User: The target is a HIT domain-containing protein. Where does the minibinder sit on it?

Target sequence: MDYQGNDFYCEQVLSGKVKPRMVKEDKACLAFYHTKPFWPVHIVVIPKLHVPSLTQLGSYSASDLQHLICFVAEVAAMVENQYGAARVLTNLGQYQDSKHLHFHINFGSPDEV

Starting binder sequence: GPPGETPEQRKARIAFEKRANALLAQIEPLEKQLQAALASFKKKGDSASRRRVVKLDLKINALYYEYVMALMEANSHGVDTKKYN

The two are predicted to dock like this:
Amino acid sequence: MDYQGNDFYCEQVLSGKVKPRMVKEDKACLAFYHTKPFWPVHIVVIPKLHVPSLTQLGSYSASDLQHLICFVAEVAAMVENQYGAARVLTNLGQYQDSKHLHFHINFGSPDEV
Amino acid sequence: GPPGETPEQRKARIAFEKRANALLAQIEPLEKQLQAALASFKKKGDSASRRRVVKLDLKINALYYEYVMALMEANSHGVDTKKYN
Repeated sequence: MDYQGNDFYCEQVLSGKVKPRMVKEDKACLAFYHTKPFWPVHIVVIPKLHVPSLTQLGSYSASDLQHLICFVAEVAAMVENQYGAARVLTNLGQYQDSKHLHFHINFGSPDEV
Repeated sequence: GPPGETPEQRKARIAFEKRANALLAQIEPLEKQLQAALASFKKKGDSASRRRVVKLDLKINALYYEYVMALMEANSHGVDTKKYN
């Protein structure tokens, strides 16, 4: 098996079959380091419930979204505190590798990878 | 080994445990070095201390990738990897 895409890898992590390099977890959300980082620090935050994207929230409630954004903010604050800066982004449409909502929290330059 | 383990599962489990333990043994001292490098970077803030942090973090991440791949290989053979979670 050469590689699993973000969908396959996320499925392995969410099912509990694989434990990645963990950052933070609660009942609804999970944060871990990206296995093929684009930046020297590259953390992914995903909801445990399947949500396709930020523009396709489906049945995700306002309360669910608020919890997710707070969780993202907490992880981003950890990166900012530890490294002095952080970016937060989420890809939409054709930029998505996986149709499961990902927030990418990152630091540094792609040239450093 | 675990009750009901087949010969194939036993072979996969032993190979996995060897590989996983070796990877974790490499990661542990690097995590300590990373913490020290982060403390140094917070004090100095220069490009050299920053590069040290980045190099260590990327090296740890690469070892975790290999560890994840080893877990997935073991799981594909029906090996119970819970004690490595």

Reply: The site spans target helices around Y9 and Y83, strand residues such as F107, and loops that include K17 to R21 and H34 to P40. The 85-residue binder meets it mainly through its second helix. The structures and binding outcomes here all come from computational prediction, and none is measured.

User: Binder D57, in the second helix, forms a salt bridge with target R21. Is the D57Y design predicted to bind more strongly?

Reply: No, it is predicted to bind far more weakly, and it has no reliable placement on the target. The substitution removes the charge, and the bulky ring probably crowds this spot. The starting design remains the current lead.

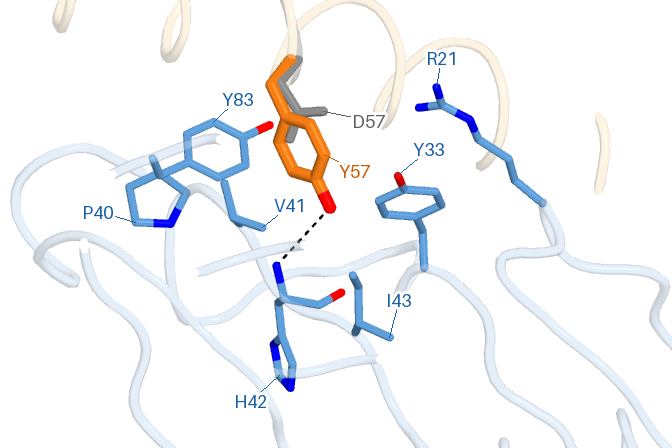
D57Y near target R21, Y33, P40 and V41, with the old side chain gray, the new one orange and target residues blue. The close-ups each come from a single predicted structure, whose polar contacts are dashed; the text counts only contacts that most of the models share.

User: Further along that helix, binder V68 rests against target Y9 and V18. What is the expected outcome of V68L?

Reply: Probably diminished binding. The modelled complex is too uncertain to read contacts from. Leucine is also hydrophobic but reaches further, so the space may suit only a compact side chain.

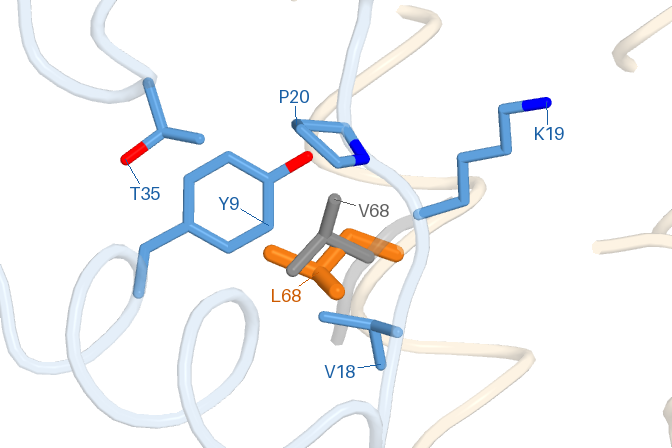
V68L with target Y9, V18 and T35.

User: Binder Y64, also in the second helix, lies against target R21. Evaluate Y64T: better binder, worse binder, or equivalent?

Reply: A worse binder, by prediction, with no dependable bound arrangement. A flat ring can cover much of an arginine side chain, and threonine is probably too short to do so.

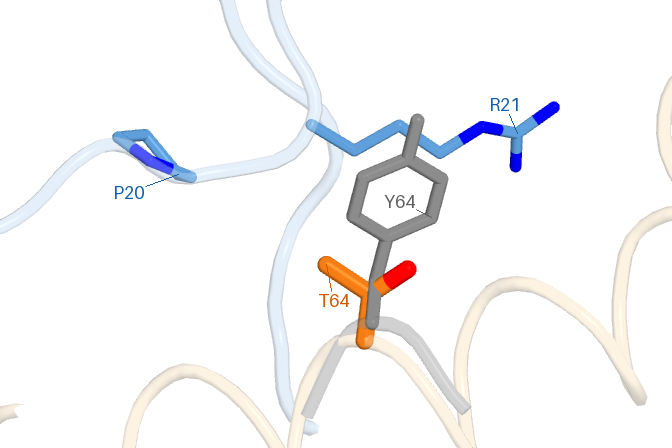
Y64T beside target P20 and R21.

User: Early in the same helix, binder R50 touches target F107 and forms a salt bridge with E112. Any binding penalty from R50S?

Reply: Yes, a penalty is predicted, and the binder's position becomes uncertain. Serine has neither the reach nor the charge of arginine. Either loss could matter, and this design does not separate them.

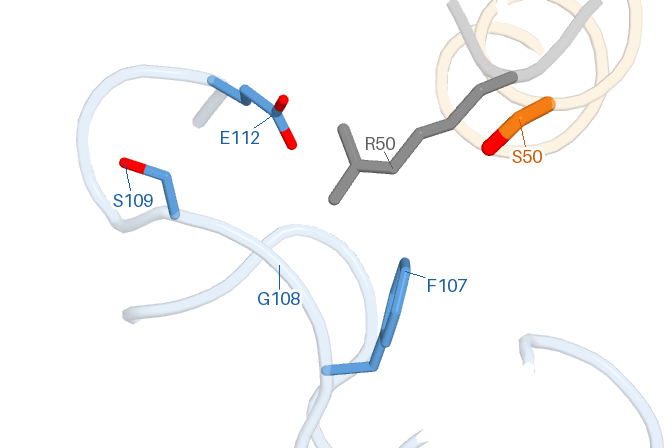
R50S near target F107 and E112.

User: Binder E31, in the first helix, has no consistent contact with the target. Is E31Q predicted to bind more strongly?

Reply: No, it appears comparable. Glutamine finds no steady partner either, which suggests that the charge contributes little in this design.

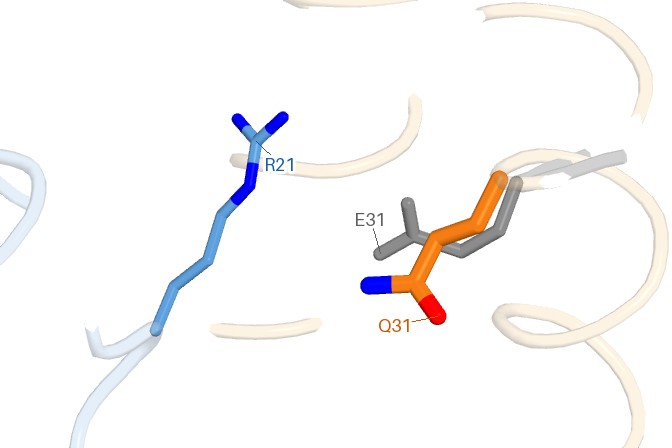
E31Q with target R21.

User: Back to binder Y64 and its contact with target R21. What is the expected outcome of Y64H?

Reply: Probably unchanged binding. Histidine still lies against R21, although binder F41 loses touch with target Y83. Taken with the threonine result, this suggests that the position needs a flat ring more than it needs tyrosine itself. The starting design is still the current lead.

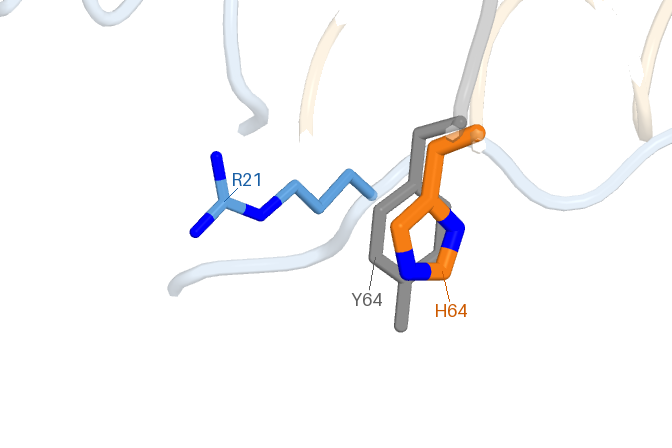
Y64H beside target R21.

User: Binder L71, late in the second helix, only grazes target K19. Does L71Q make a better, worse or equivalent binder?

Reply: A far better one, by prediction. Glutamine hydrogen bonds to the backbone of target K17 and K19 and rests on V18. Elsewhere, binder M72 meets target Y9, and binder T81 and K82 bond to the backbone of target K17 and S15, respectively. The likely reason is that this loop exposes polar backbone groups, which an amide can satisfy and leucine cannot. The L71Q design becomes the current lead.

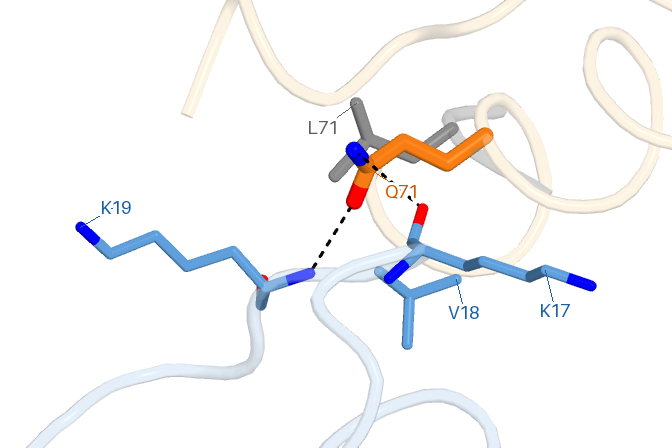
L71Q with target K17, V18 and K19.

User: In this lead, binder N85 at the end of the tail loop hydrogen bonds to the backbone of target G16 and touches K19. Any binding penalty from N85I?

Reply: Yes, a predicted penalty. Isoleucine keeps the K19 contact but loses the G16 bond. The bonds from binder Q71 to target K17 and binder K82 to target S15 also go, as does a contact between binder M72 and target V18. This wider loosening may account for the cost.

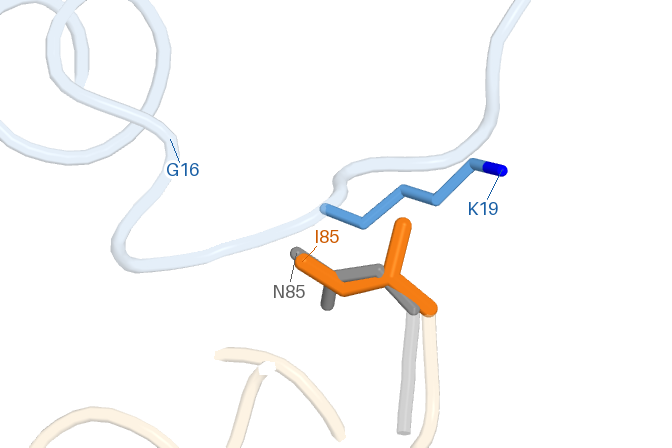
N85I near target G16 and K19.

User: Binder Q71 bonds to the backbone of target K17 and K19 and rests on V18. Is Q71Y predicted to bind more strongly?

Reply: No, predicted binding is far weaker, and no trustworthy pose emerges. Tyrosine is probably too large and rigid to reproduce the amide's hydrogen bonds. Glutamine, favored over both leucine and tyrosine, stays.

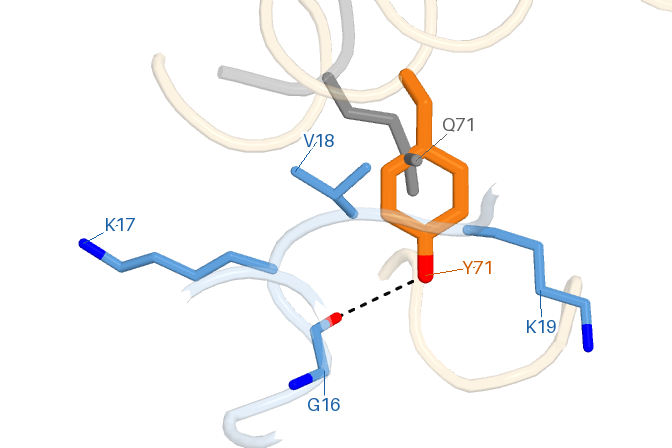
Q71Y beside target G16, K17, V18 and K19.

User: Binder V53, in the second helix, sits against target Y83. What is the expected outcome of V53A?

Reply: Probably improved binding. Alanine only brushes Y83, but binder R50 now lies against that tyrosine and bonds to its backbone, giving up the salt bridge with target E112. Binder F41 also reaches target Q82. A smaller side chain may let its neighbors settle more closely on this target helix. The current lead is now V53A/L71Q.

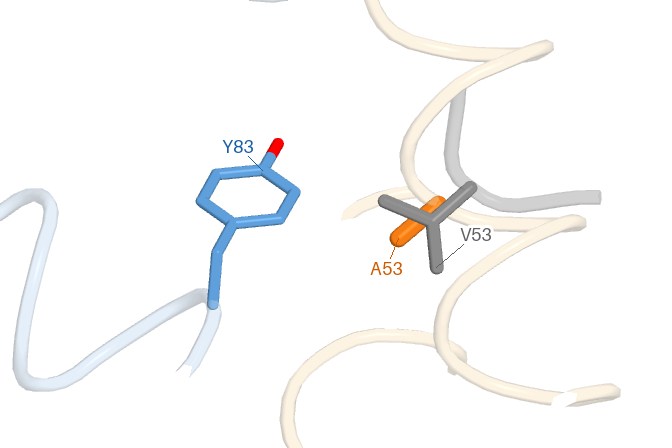
V53A with target Y83.

User: Binder D57 now holds target R21 through both a salt bridge and a hydrogen bond from its own backbone. Evaluate D57L: better, worse or equivalent?

Reply: Worse, in the prediction. Leucine contacts target Y33 and V41, while binder E31 pairs with target R21 and binder Y64 meets target P20. However, binder V54 leaves target F107, and binder N61 loses its bond to the backbone of target H34. The new hydrophobic contacts apparently do not repay these losses and the missing polar link from position 57 to R21.

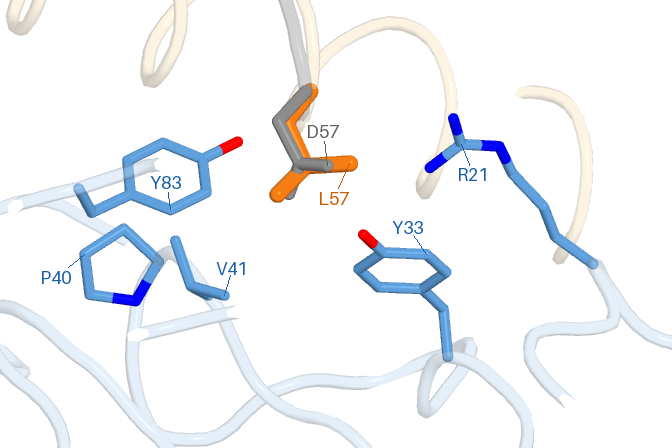
D57L among target R21, Y33, P40 and V41.

User: Binder N85 still bonds to the backbone of target G16 and touches K19. Any binding penalty from N85V?

Reply: None is predicted, and no bonus either. Valine makes no lasting target contact, so the G16 bond looks dispensable. Its loss alone is therefore unlikely to explain the isoleucine result.

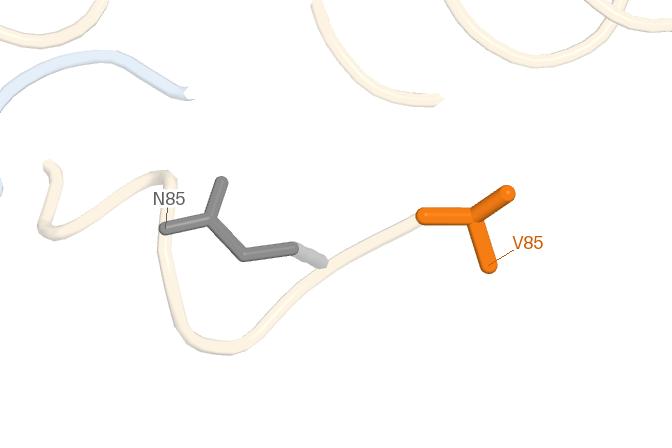
N85V, with the old binder laid onto the new pose and no target residue close enough to draw.

User: Binder T81, in the same loop, hydrogen bonds to the backbone of target K17. Is T81E predicted to bind more strongly?

Reply: No, it appears comparable. Glutamate has no steady partner, while binder Y64 gains contact with target P20 and binder Q71 with target K19. These gains may offset the lost bond, or that bond may matter little.

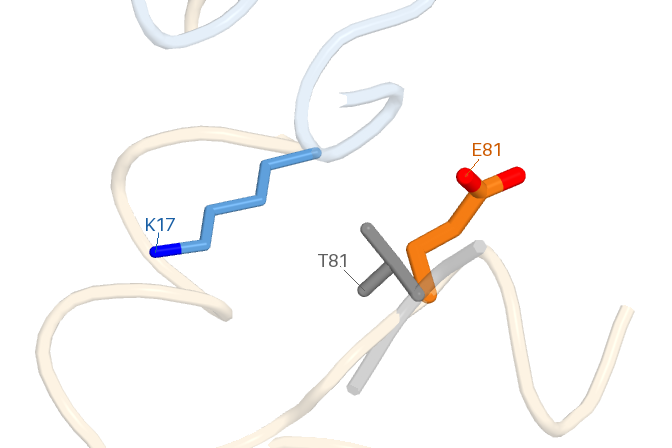
T81E near target K17.

User: Returning to binder N85, with its contacts to target G16 and K19, what is the expected outcome of N85Q?

Reply: Probably unchanged binding. The longer amide stays against K19 but misses the G16 bond, again suggesting that this bond adds little.

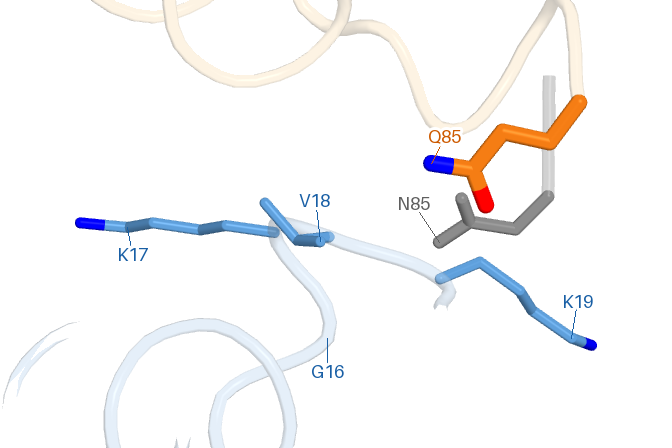
N85Q with target G16, K17, V18 and K19.

User: Binder K82, also in the tail, bonds to the backbone of target S15 and touches G16. Is K82R better, worse or equivalent?

Reply: Equivalent, as computed. Arginine lies along target G16 and K17 without the S15 bond, plausibly an even trade between two long, positive side chains. V53A/L71Q remains the current lead.

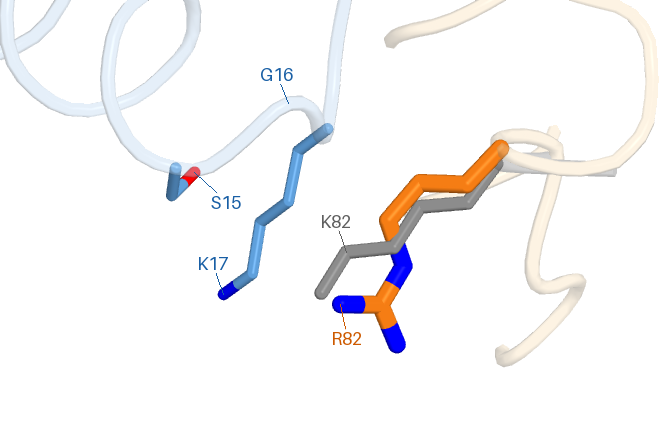
K82R beside target S15, G16 and K17.

User: Binder D57 still has its salt bridge and backbone hydrogen bond to target R21. Any binding penalty from D57N?

Reply: None; the prediction is a bonus. Asparagine keeps the backbone bond, and its side chain hydrogen bonds to R21 and to the backbone of target P40. Binder E31 takes over the salt bridge, though that also happens with leucine and so is not sufficient alone. The likely advantage is that asparagine keeps aspartate's size and polarity while adding a hydrogen bond donor. D57N joins the current lead.

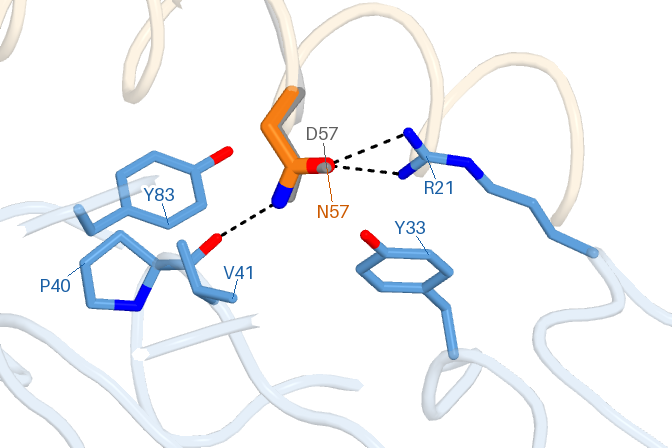
D57N among target R21, Y33, P40 and V41.

User: Next to it, binder L58 rests on target P40. Is L58K predicted to bind more strongly?

Reply: No, it appears comparable, so leucine stays. Lysine keeps the P40 contact, reaches target V113 and bonds to the backbone of E112, while binder K82 regains its bond to target S15. The contacts do not explain why these additions bring no gain.

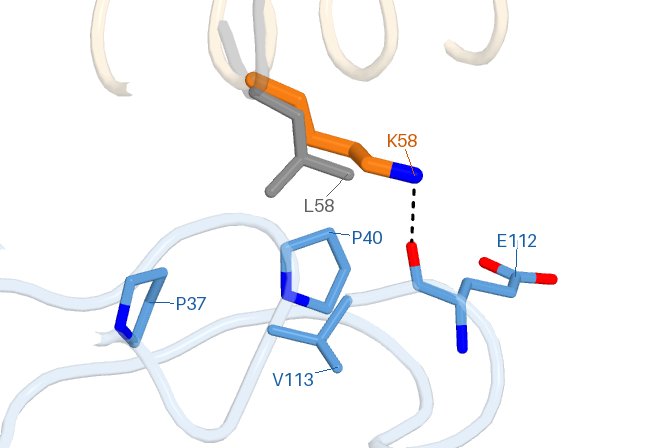
L58K with target P37, P40, E112 and V113.

User: Which design is best overall?

Reply: V53A/D57N/L71Q, which has a confidently modelled interface and is predicted to bind far better than the starting design.

Final binder sequence: GPPGETPEQRKARIAFEKRANALLAQIEPLEKQLQAALASFKKKGDSASRRRAVKLNLKINALYYEYVMAQMEANSHGVDTKKYN

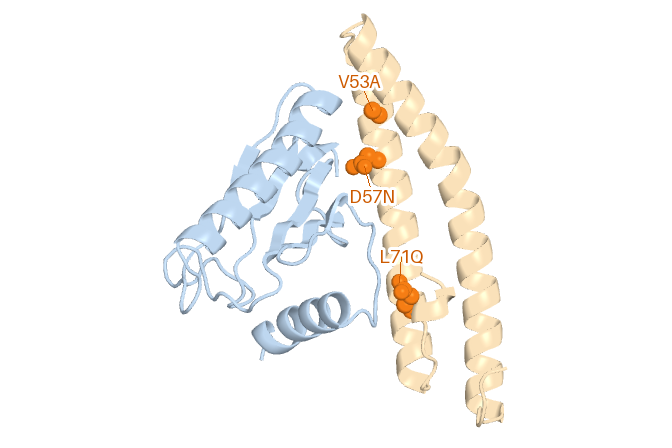
The whole final complex, with the target pale blue, the binder pale orange and side chains that differ from the start as orange spheres.

User: What does this target want from a binder?

Reply: The predictions favor a helix that offers amides to the target's exposed loop backbone. Binder Q71 bonds to target K19 and binder N57 to target P40. Binder N61 and N75 do likewise at target H34 and K17, though no substitution tests them. Around target R21, the favored arrangement is a small polar residue at binder position 57 and a flat ring at 64, with binder E31 supplying the opposite charge.

Size matters too. The predictions favor compact valine at binder position 68, against target Y9 and V18. Near target Y83, they favor small alanine at 53 and long arginine at 50, with binder L38, F41 and V54 completing the packing.

They disfavor tyrosine or leucine at binder positions 57 and 71, leucine at 68, serine at 50 and threonine at 64. The binder's tail tolerates several substitutions without predicted gain, but isoleucine at 85 is best avoided.